# Mutating a nanobody against a Chryseobacterium sorting domain protein

The starting design is a nanobody (VHH) modelled against a secretion system C-terminal sorting domain-containing protein from Chryseobacterium. The target sequence may represent just one domain of that protein.

Target: MKKLTFILLCLLSSTLSNAQLSLTKDDNTPITNGQIFTFNTTDESVATLKYKIKNISTSAINVRIKIMSIQNGTGSGFQFCYLTTCIPSVSVNAVYPSNSNAAIPIAANSETPALGYNMWNTNIGNGTTPISYVIKFYQVDGSNQETGIPITITYKYDPTALAVKETSDKFSFANVTSTLIIDNINIVTSENIAYKLYSMDGSVLLNGTMNKGKKSIDISSQNSGVYILTMKNSQGEMKSEKLIKK

Starting nanobody: DVQLVESGGGLVQPGGSLRLSCAASGFTFSLKIMSWFRQAPGKEREFIGAISESGSSAYYADSEKGRFTISRDNSKNTLYLQMNSLRPEDTAVYYCAANRGRAFFKPEDYAYWGQGTLVTVSS

Predicted structure:
């Protein structure tokens, strides 16, 4: 744990300087927080997302993977592989490896092998409605408590999409314009969304909805500290932002 | 018809080296995760390691710790196992296998198997 970085960069770089977790595709293309991978087919050769989990720090880390939400599906037919395990389906809120098993260990300045780490939707759905899987990668400490900065991605199967594509959080349905908050959380959204604001202990402090456009959430009454904002669209895709309130 | 044919087995002294080959036909070799297993007399089949479709990544059982290397040549549809520093306990029938789906660790994860080649490590 880099204590000096924590102290010196608490306000400016807490989202940058404490990052130990990184993701890439098997070809080392970066996978960034909030990225959406859209596939218009269930063809294994096209629709398999192969990933690597990287530790970019000088200390060993332990990682878990959580299914945050599934829109328009049950998780049946979402094949998910990690370590030496492949499962034919997942469940909302399931954690891999499960909390009763050891997390994925990754040595300092190392990464998981490309082999054994992938995901693939085989569920053909109804032919028109997208199925979205929101997946969070996060570190745990020796007490199995979440630490560090997580990475959340979306695997989207959209049978009506004209092409397979990848988008960043800059092109997602909603974006926070600044993560350093004085009074207002400012959001630009391209569609109607639901939001929740959490304290770091997991308590929901505020929730609501907003329509397309530039919108604000007044949090001037909240204490200084760290907060998590989640935003969800009508298709169930979710995005999370870590905010620092002054 | 799918065929996996192992070769290169034989008698070798402790401390020696041996290279096994597995010739594949009847399926698209470059689309399969390939592996080596072995079975000593009276034992269950034991996973040695697996190699990705392109050959760019391999996973090895802990028991083999740096002595064995898996490689493949997709232009020749051939899988290889280089075994070094051989010990009497490496005596077994060695099998190559091609995976069924995405998993690569258990014998049940493999759709196609060779007939095996015997490796005997003895003075």
């Amino acid at each position: 744990m880099k204590k000096l970085t924590f102290i010196l960069l608490c306000l400016l770089s807490s989202t940058l300087s404490n990052a130990q977790l990184s993701l890439t595709k098997d070809d080392n293309t970066p996978i960034t927080n909030g990225q959406i991978f859209t596939f218009n087919t269930t063809d294994e050769s096209v629709a398999t997302l192969k990933y690597k989990i990287k530790n970019i720090s000088t200390s060993a880390i332990n990682v878990r993977i959580k299914i945050m939400s599934i829109q328009n599906g049950t998780g049946s037919g979402f094949q998910f592989c990690y370590l030496t395990t492949c499962i034919p389906s997942v469940s909302v809120n399931a954690v891999y490896p499960s909390n009763s098993n050891a997390a994925i260990p990754i040595a300092a300045n190392s990464e998981t092998p490309a082999l054994g780490y992938n995901m693939w939707n085989t569920n053909i759905g109804n032919g028109t409605t997208p199925i979205s899987y929101v997946i969070k990668f996060y570190q745990v400490d020796g007490s199995n408590q979440e630490t560090g900065i997580p990475i959340t991605i979306t695997y989207k199967y959209d049978p009506t999409a004209l092409a397979v594509k990848e988008t960043s959080d800059k092109f997602s349905f909603a974006n926070v314009t600044s993560t350093l908050i004085i009074d207002n959380i400012n959001i630009v959204t391209s569609e109607n969304i639901a939001y929740k604001l959490y304290s770091m202990d997991g308590s929901v402090l505020l929730n609501g909805t907003m329509n397309k456009g530039k919108k604000s959430i007044d949090i001037s009454s909240q204490n200084s500290g760290v907060y998590i904002l989640t935003m969800k669209n009508s298709q169930g895709e979710m995005k999370s932002e870590k905010l620092i309130k002054k | 018809d799918v065929q996996l044919v192992e070769s290169g087995g034989g008698l070798v002294q402790p401390g020696g080296s041996l290279r096994l080959s597995c010739a594949a036909s009847g399926f698209t070799f470059s689309l399969k995760i390939m592996s080596w297993f072995r079975q000593a007399p009276g034992k269950e089949r034991e996973f040695i390691g697996a190699i990705s479709e392109s050959g760019s990544s391999a996973y090895y059982a802990d028991s083999e710790k740096g002595r064995f290397t898996i490689s493949r040549d997709n232009s020749k549809n051939t899988l290889y196992l280089q075994m070094n520093s051989l010990r009497p306990e490496d005596t077994a029938v060695y099998y190559c296998a091609a995976n069924r789906g995405r998993a690569f660790f258990k014998p049940e994860d493999y759709a196609y198997w060779g007939q095996g080649t015997l490796v005997t490590v003895s003075s």

Residues are numbered sequentially along each chain, with no antibody numbering scheme. Every structure and effect described here comes from computational prediction, and none is measured.

All three of the binder's complementarity-determining regions (CDRs) meet the target. Ile33 in CDR1 rests against target Leu115. In CDR2, Glu53 forms a salt bridge with target Lys50, and Tyr59 lies against target Thr84. In CDR3, Arg102 pairs with target Glu44, Ala103 touches target Cys86, and Phe104 and Phe105 gather around target Thr84.

Each mutant is built on the current lead, the best design so far, and compared with it.

## R102E

Binder Arg102 contacts target Trp120 and makes its salt bridge to Glu44, but also sits near the positive charge of target Lys50. Reversing its charge with glutamate is computed to be strongly unfavorable. No reliable pose emerges. Any attraction to Lys50 is probably outweighed by losing the salt bridge and placing an acid near Glu44.

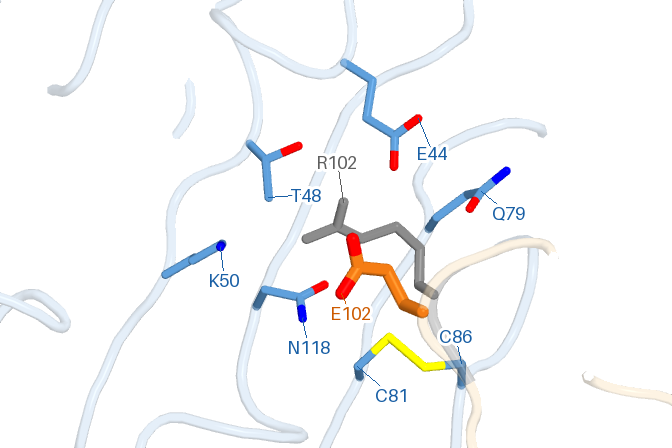
R102E is overlaid on the earlier pose, with the old side chain gray, the new one orange and target residues, including Glu44 and Lys50, blue. Throughout, dashed lines are the polar contacts of just the one model drawn; the text goes by what most predictions agree on, which may be fewer bonds.

## S57Y

Binder Ser57, in CDR2, grazes target Pro113, Ala114 and Leu115. The tyrosine mutant scores below the starting design, which remains the current lead. Its placement is uncertain, perhaps because a ring is hard to fit so close to this target loop.

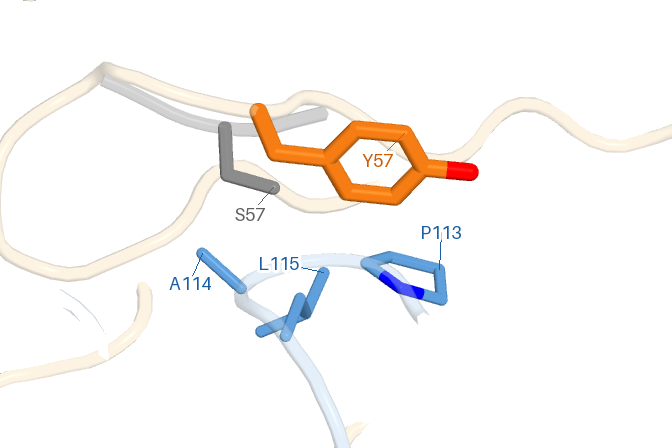
S57Y is shown with target Pro113, Ala114 and Leu115.

## N99T+F105Y

In the binder's CDR3, Asn99 has no consistent target contact, while Phe105 lies against target Thr84. The double mutant outperforms the starting design in silico and becomes the current lead.

Thr99 likewise makes no lasting contact, and Tyr105 stays against Thr84. Binder Arg102 gains a hydrogen bond to target Thr48, which suggests a subtle adjustment of the loop. Neither mutation can be credited alone.

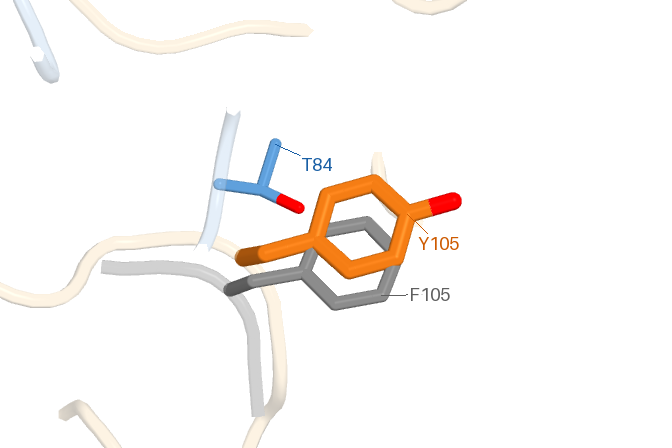
F105Y is shown beside target Thr84.

## S52Y

Binder Ser52, in CDR2, makes only light contact with target Leu115. Tyrosine here is predicted to destabilize the complex severely and is not kept. The mutant has no dependable pose, and a plausible reason is that the ring needs more room than exists beside Leu115.

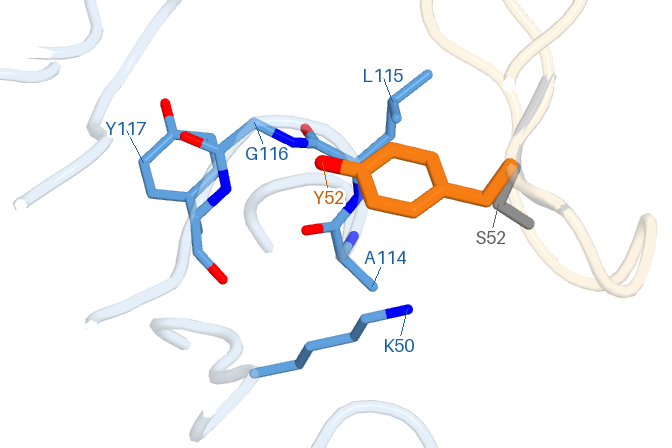
S52Y is superimposed on the earlier pose near target Lys50, Leu115 and Tyr117.

## A103G

Binder Ala103 rests on target Cys86, and glycine removes its methyl group. The mutation is computed to be favorable and joins N99T+F105Y in the current lead.

Gly103 only brushes Cys86, and the hydrogen bond from binder Arg102 to target Thr48 disappears, so the contacts do not explain the gain. Glycine allows backbone angles that other residues resist and may let CDR3 settle with less strain.

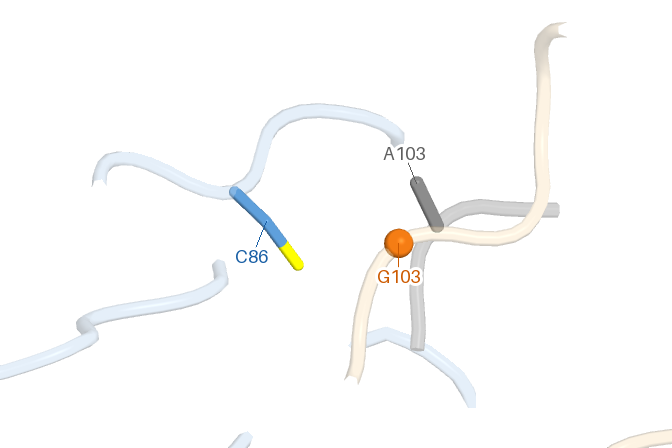
A103G is shown next to target Cys86.

## F104N

The ring of binder Phe104 lies across target Thr84, Leu115 and Gly116. With asparagine in its place, the mutant scores far below the current lead and cannot be placed with confidence. A small polar amide is probably a poor substitute for a broad nonpolar face on this patch.

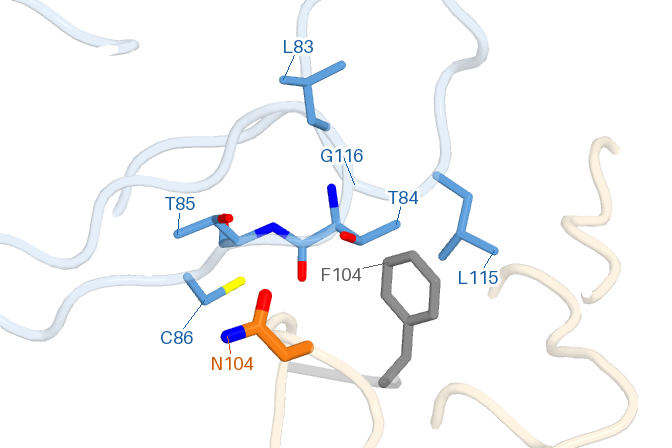
F104N is laid over the earlier pose, with target Thr84, Leu115 and Gly116 among the residues drawn.

## I51Y

Binder Ile51, in CDR2, has only marginal contact with target Leu115. The tyrosine mutant underperforms by a wide margin in silico.

Tyr51 engages Leu115 no more closely, and binder Arg102 loses its packing against target Trp120. This position usually points into a nanobody's core, so a bulky ring may distort the support beneath the binding loops.

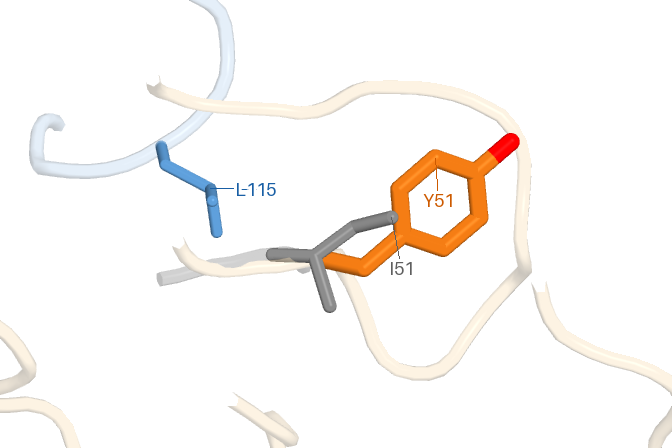
I51Y is shown with target Leu115.

## Y59S+R102K

Binder Tyr59 leans on target Thr84. In the current lead, Arg102 contacts target Glu44, Thr48, Cys81 and Trp120. Changing them to serine and lysine is predicted to destabilize the complex greatly.

Ser59 merely skims target Leu115. Lys102 keeps the Glu44 salt bridge and touches target Gln79, but gives up the other packing. Charge alone may not replace arginine's broad, flat guanidinium group, although the loss cannot be divided between the two mutations.

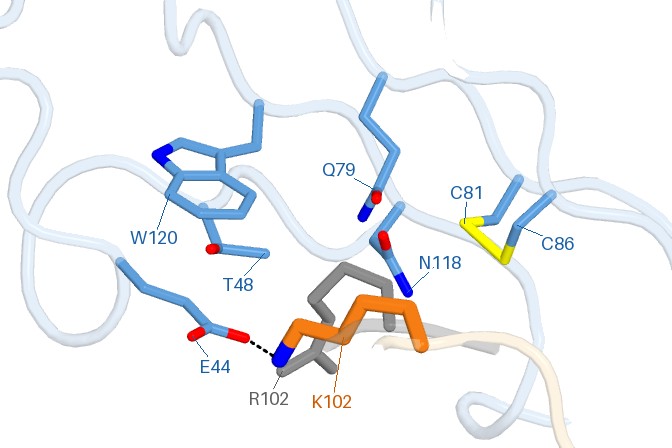
R102K is shown among target residues including Glu44, Gln79, Cys81 and Trp120.

## D109F

Binder Asp109 lies late in CDR3 and makes no persistent contact with the target. Phenylalanine here is computed to be highly unfavorable, and the pose becomes uncertain. Interface contacts offer no explanation, but the aspartate may help hold CDR3 in shape.

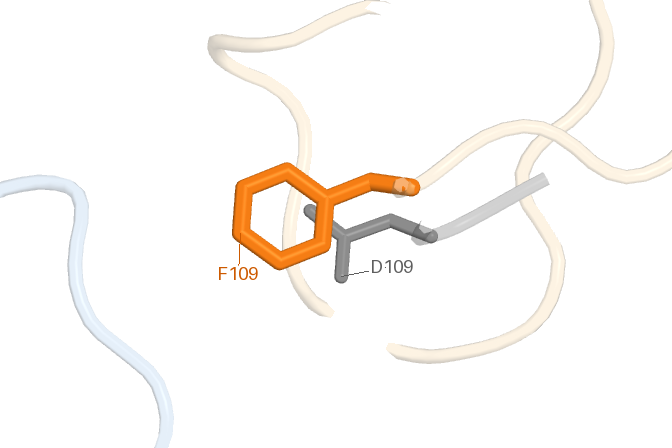
D109F is shown with no target residue near enough to draw.

## Y59Q

This mutation replaces binder Tyr59, which sits against target Thr84, with glutamine. The mutant scores about level with the current lead and is not carried forward.

Gln59 contacts target Pro113 and Leu115 and forms a hydrogen bond to the Leu115 backbone, while binder Arg102 loses its packing on target Trp120. The gains and losses appear to balance. That same Trp120 contact is lost in I51Y, so it is unlikely to explain that mutant's large drop by itself.

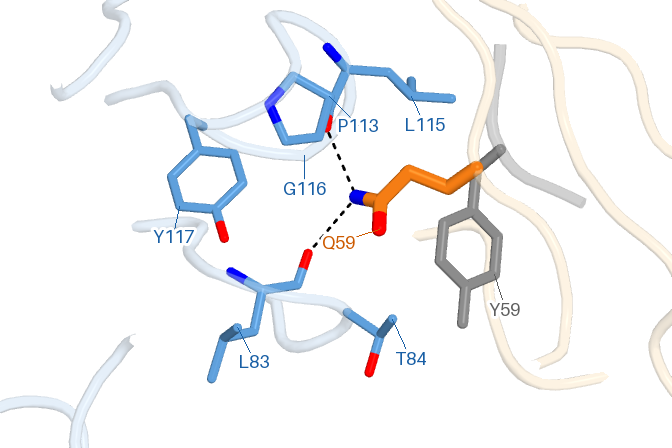
Y59Q is shown with target residues including Thr84, Pro113 and Leu115.

## G101T+Y105F

Binder Gly101 lightly touches target Glu44, and Tyr105 rests on target Thr84. Introducing threonine at 101 and restoring phenylalanine at 105 gives a mutant that scores far below the current lead.

Thr101 has no regular target contact, while Phe105 still meets Thr84. A branched residue may restrict the backbone next to binder Arg102, though the missing tyrosine hydroxyl could also contribute.

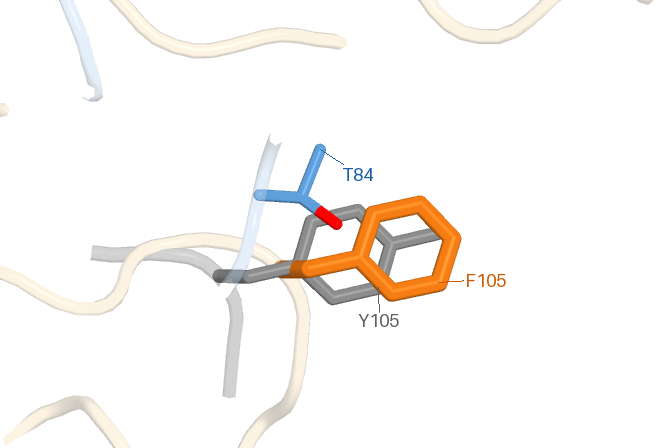
Y105F is shown beside target Thr84.

## I51F

Binder Ile51, at the fringe of target Leu115, now becomes phenylalanine. The mutation is computed to be strongly unfavorable.

Phe51 still hardly reaches Leu115, and binder Arg102 loses packing against target Cys81 and Trp120. Both aromatic replacements fare poorly, which points to the ring's size and shape as the likely problem, with or without a hydroxyl.

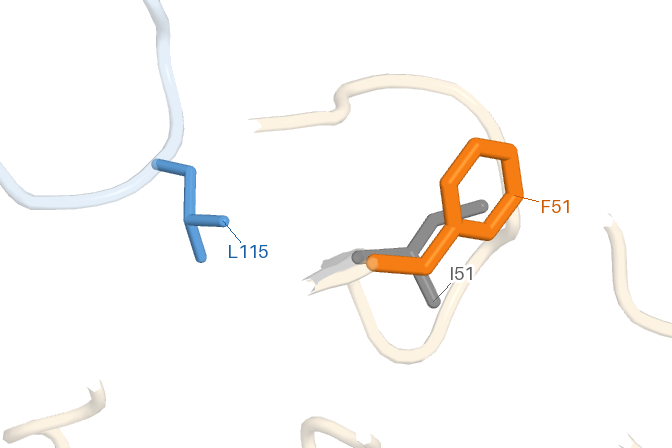
I51F is shown with target Leu115.

## S52N

Binder Ser52, which just reaches target Leu115, is exchanged for asparagine. This is predicted to stabilize the complex, and the mutant becomes the current lead.

Asn52 now packs against Leu115. Taken with S52Y, this suggests a small gap that a modestly longer side chain can fill but an aromatic ring overfills.

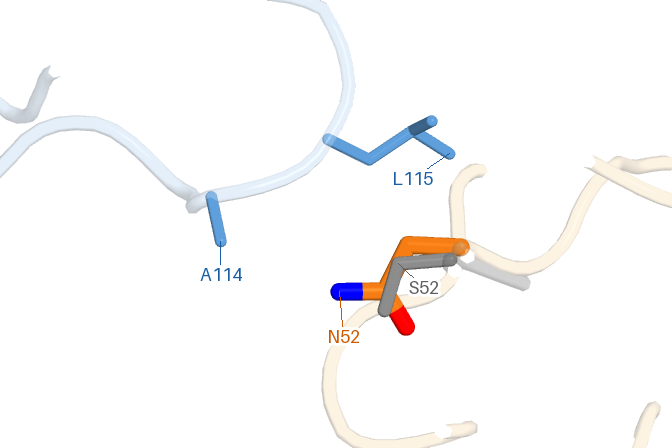
S52N is shown alongside target Ala114 and Leu115.

## F104T

Threonine replaces binder Phe104, which covers target Thr84, Leu115 and Gly116. The mutant underperforms heavily in silico and yields no trustworthy pose. Like asparagine, threonine is probably too small and polar to cover the surface that the ring spans.

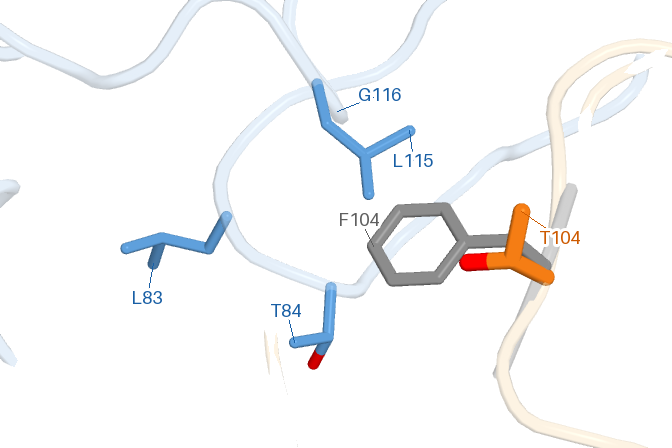
F104T is overlaid on the earlier pose beside target Leu83, Thr84, Leu115 and Gly116.

## G101N+R102V

In the current lead, binder Gly101 grazes target Glu44 and Gln79. Binder Arg102 contacts target Glu44, Thr48, Gln79, Cys81, Asn118 and Trp120, keeping its salt bridge and making a backbone hydrogen bond to Gln79. Substituting asparagine and valine is predicted to destabilize the complex sharply.

No convincing pose remains. Valine has neither the reach nor the charge of arginine, a likely cause, but losing the flexible glycine may matter too.

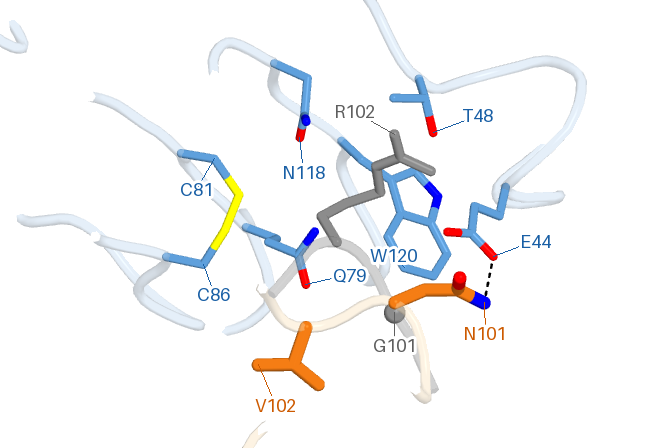
G101N+R102V is shown with target residues including Glu44, Gln79, Asn118 and Trp120.

## G103R+Y105F

Binder Gly103 has faint contact with target Gln79 and Cys86, and Tyr105 lies on target Thr84. With arginine and phenylalanine at these positions, the mutant scores far below the current lead.

Its position on the target is unresolved. Arginine may crowd a turn where glycine is preferred even to alanine. However, this mutant shares Y105F with G101T+Y105F, and neither isolates that mutation's effect.

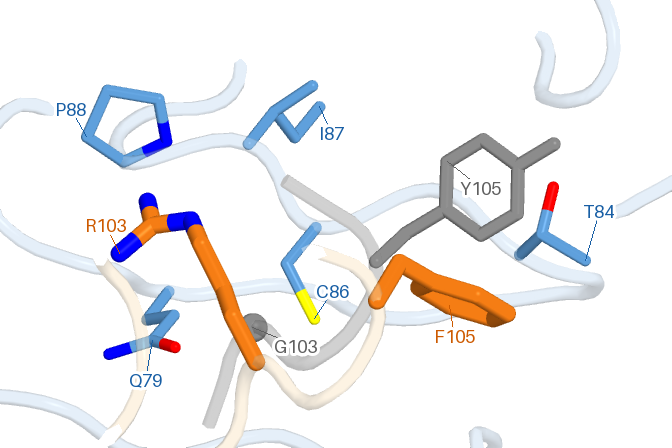
G103R+Y105F is shown near target residues including Gln79, Thr84 and Cys86.

## E53Q

Binder Glu53 forms the salt bridge with target Lys50. Glutamine, similar in shape but uncharged, is computed to be very unfavorable, and no reliable pose is found. The negative charge therefore seems important, perhaps also because it offsets the repulsion between target Lys50 and binder Arg102.

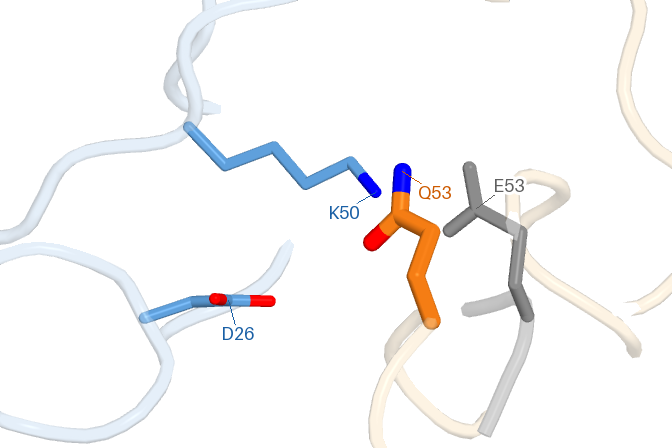
E53Q is shown with target Asp26 and Lys50.

## The final design: S52N+N99T+A103G+F105Y

The best design overall carries these four mutations. It scores far above the starting design, and its interface is predicted with confidence.

Final nanobody: DVQLVESGGGLVQPGGSLRLSCAASGFTFSLKIMSWFRQAPGKEREFIGAINESGSSAYYADSEKGRFTISRDNSKNTLYLQMNSLRPEDTAVYYCAATRGRGFYKPEDYAYWGQGTLVTVSS

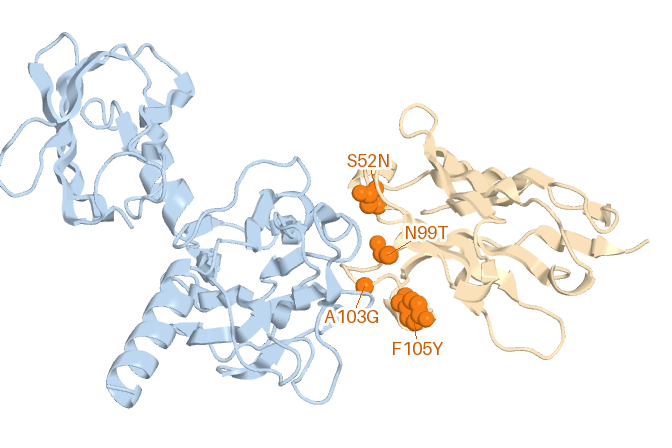
The whole final complex is shown with the target pale blue, the binder pale orange and the side chains that differ from the start as orange spheres.

## What this target wants from a binder

The predictions favor two charged anchors on the binder: an acid at position 53 facing target Lys50, and arginine at 102, which pairs with target Glu44 and packs broadly against the neighboring strands. They also favor a large nonpolar ring at 104, over target Thr84, Leu115 and Gly116.

Around target Leu115, small and medium side chains do best in the models. Binder Ile33, Asn52 and Ser57 all contact it, and Ser57 forms a hydrogen bond to its backbone. Elsewhere, binder Leu31 meets target Ser45, while Tyr59 and Tyr105 rest on target Thr84. Position 59 accepts glutamine about equally well. Glycine is preferred at 103, and Thr99 and Tyr105 are supported only as a pair.

The predictions argue against aromatic rings at binder positions 51, 52, 57 and 109, small polar residues at 104, neutralizing Glu53 and reversing the charge at 102. Keeping Gly101 is the cautious choice, although it is replaced only in double mutants.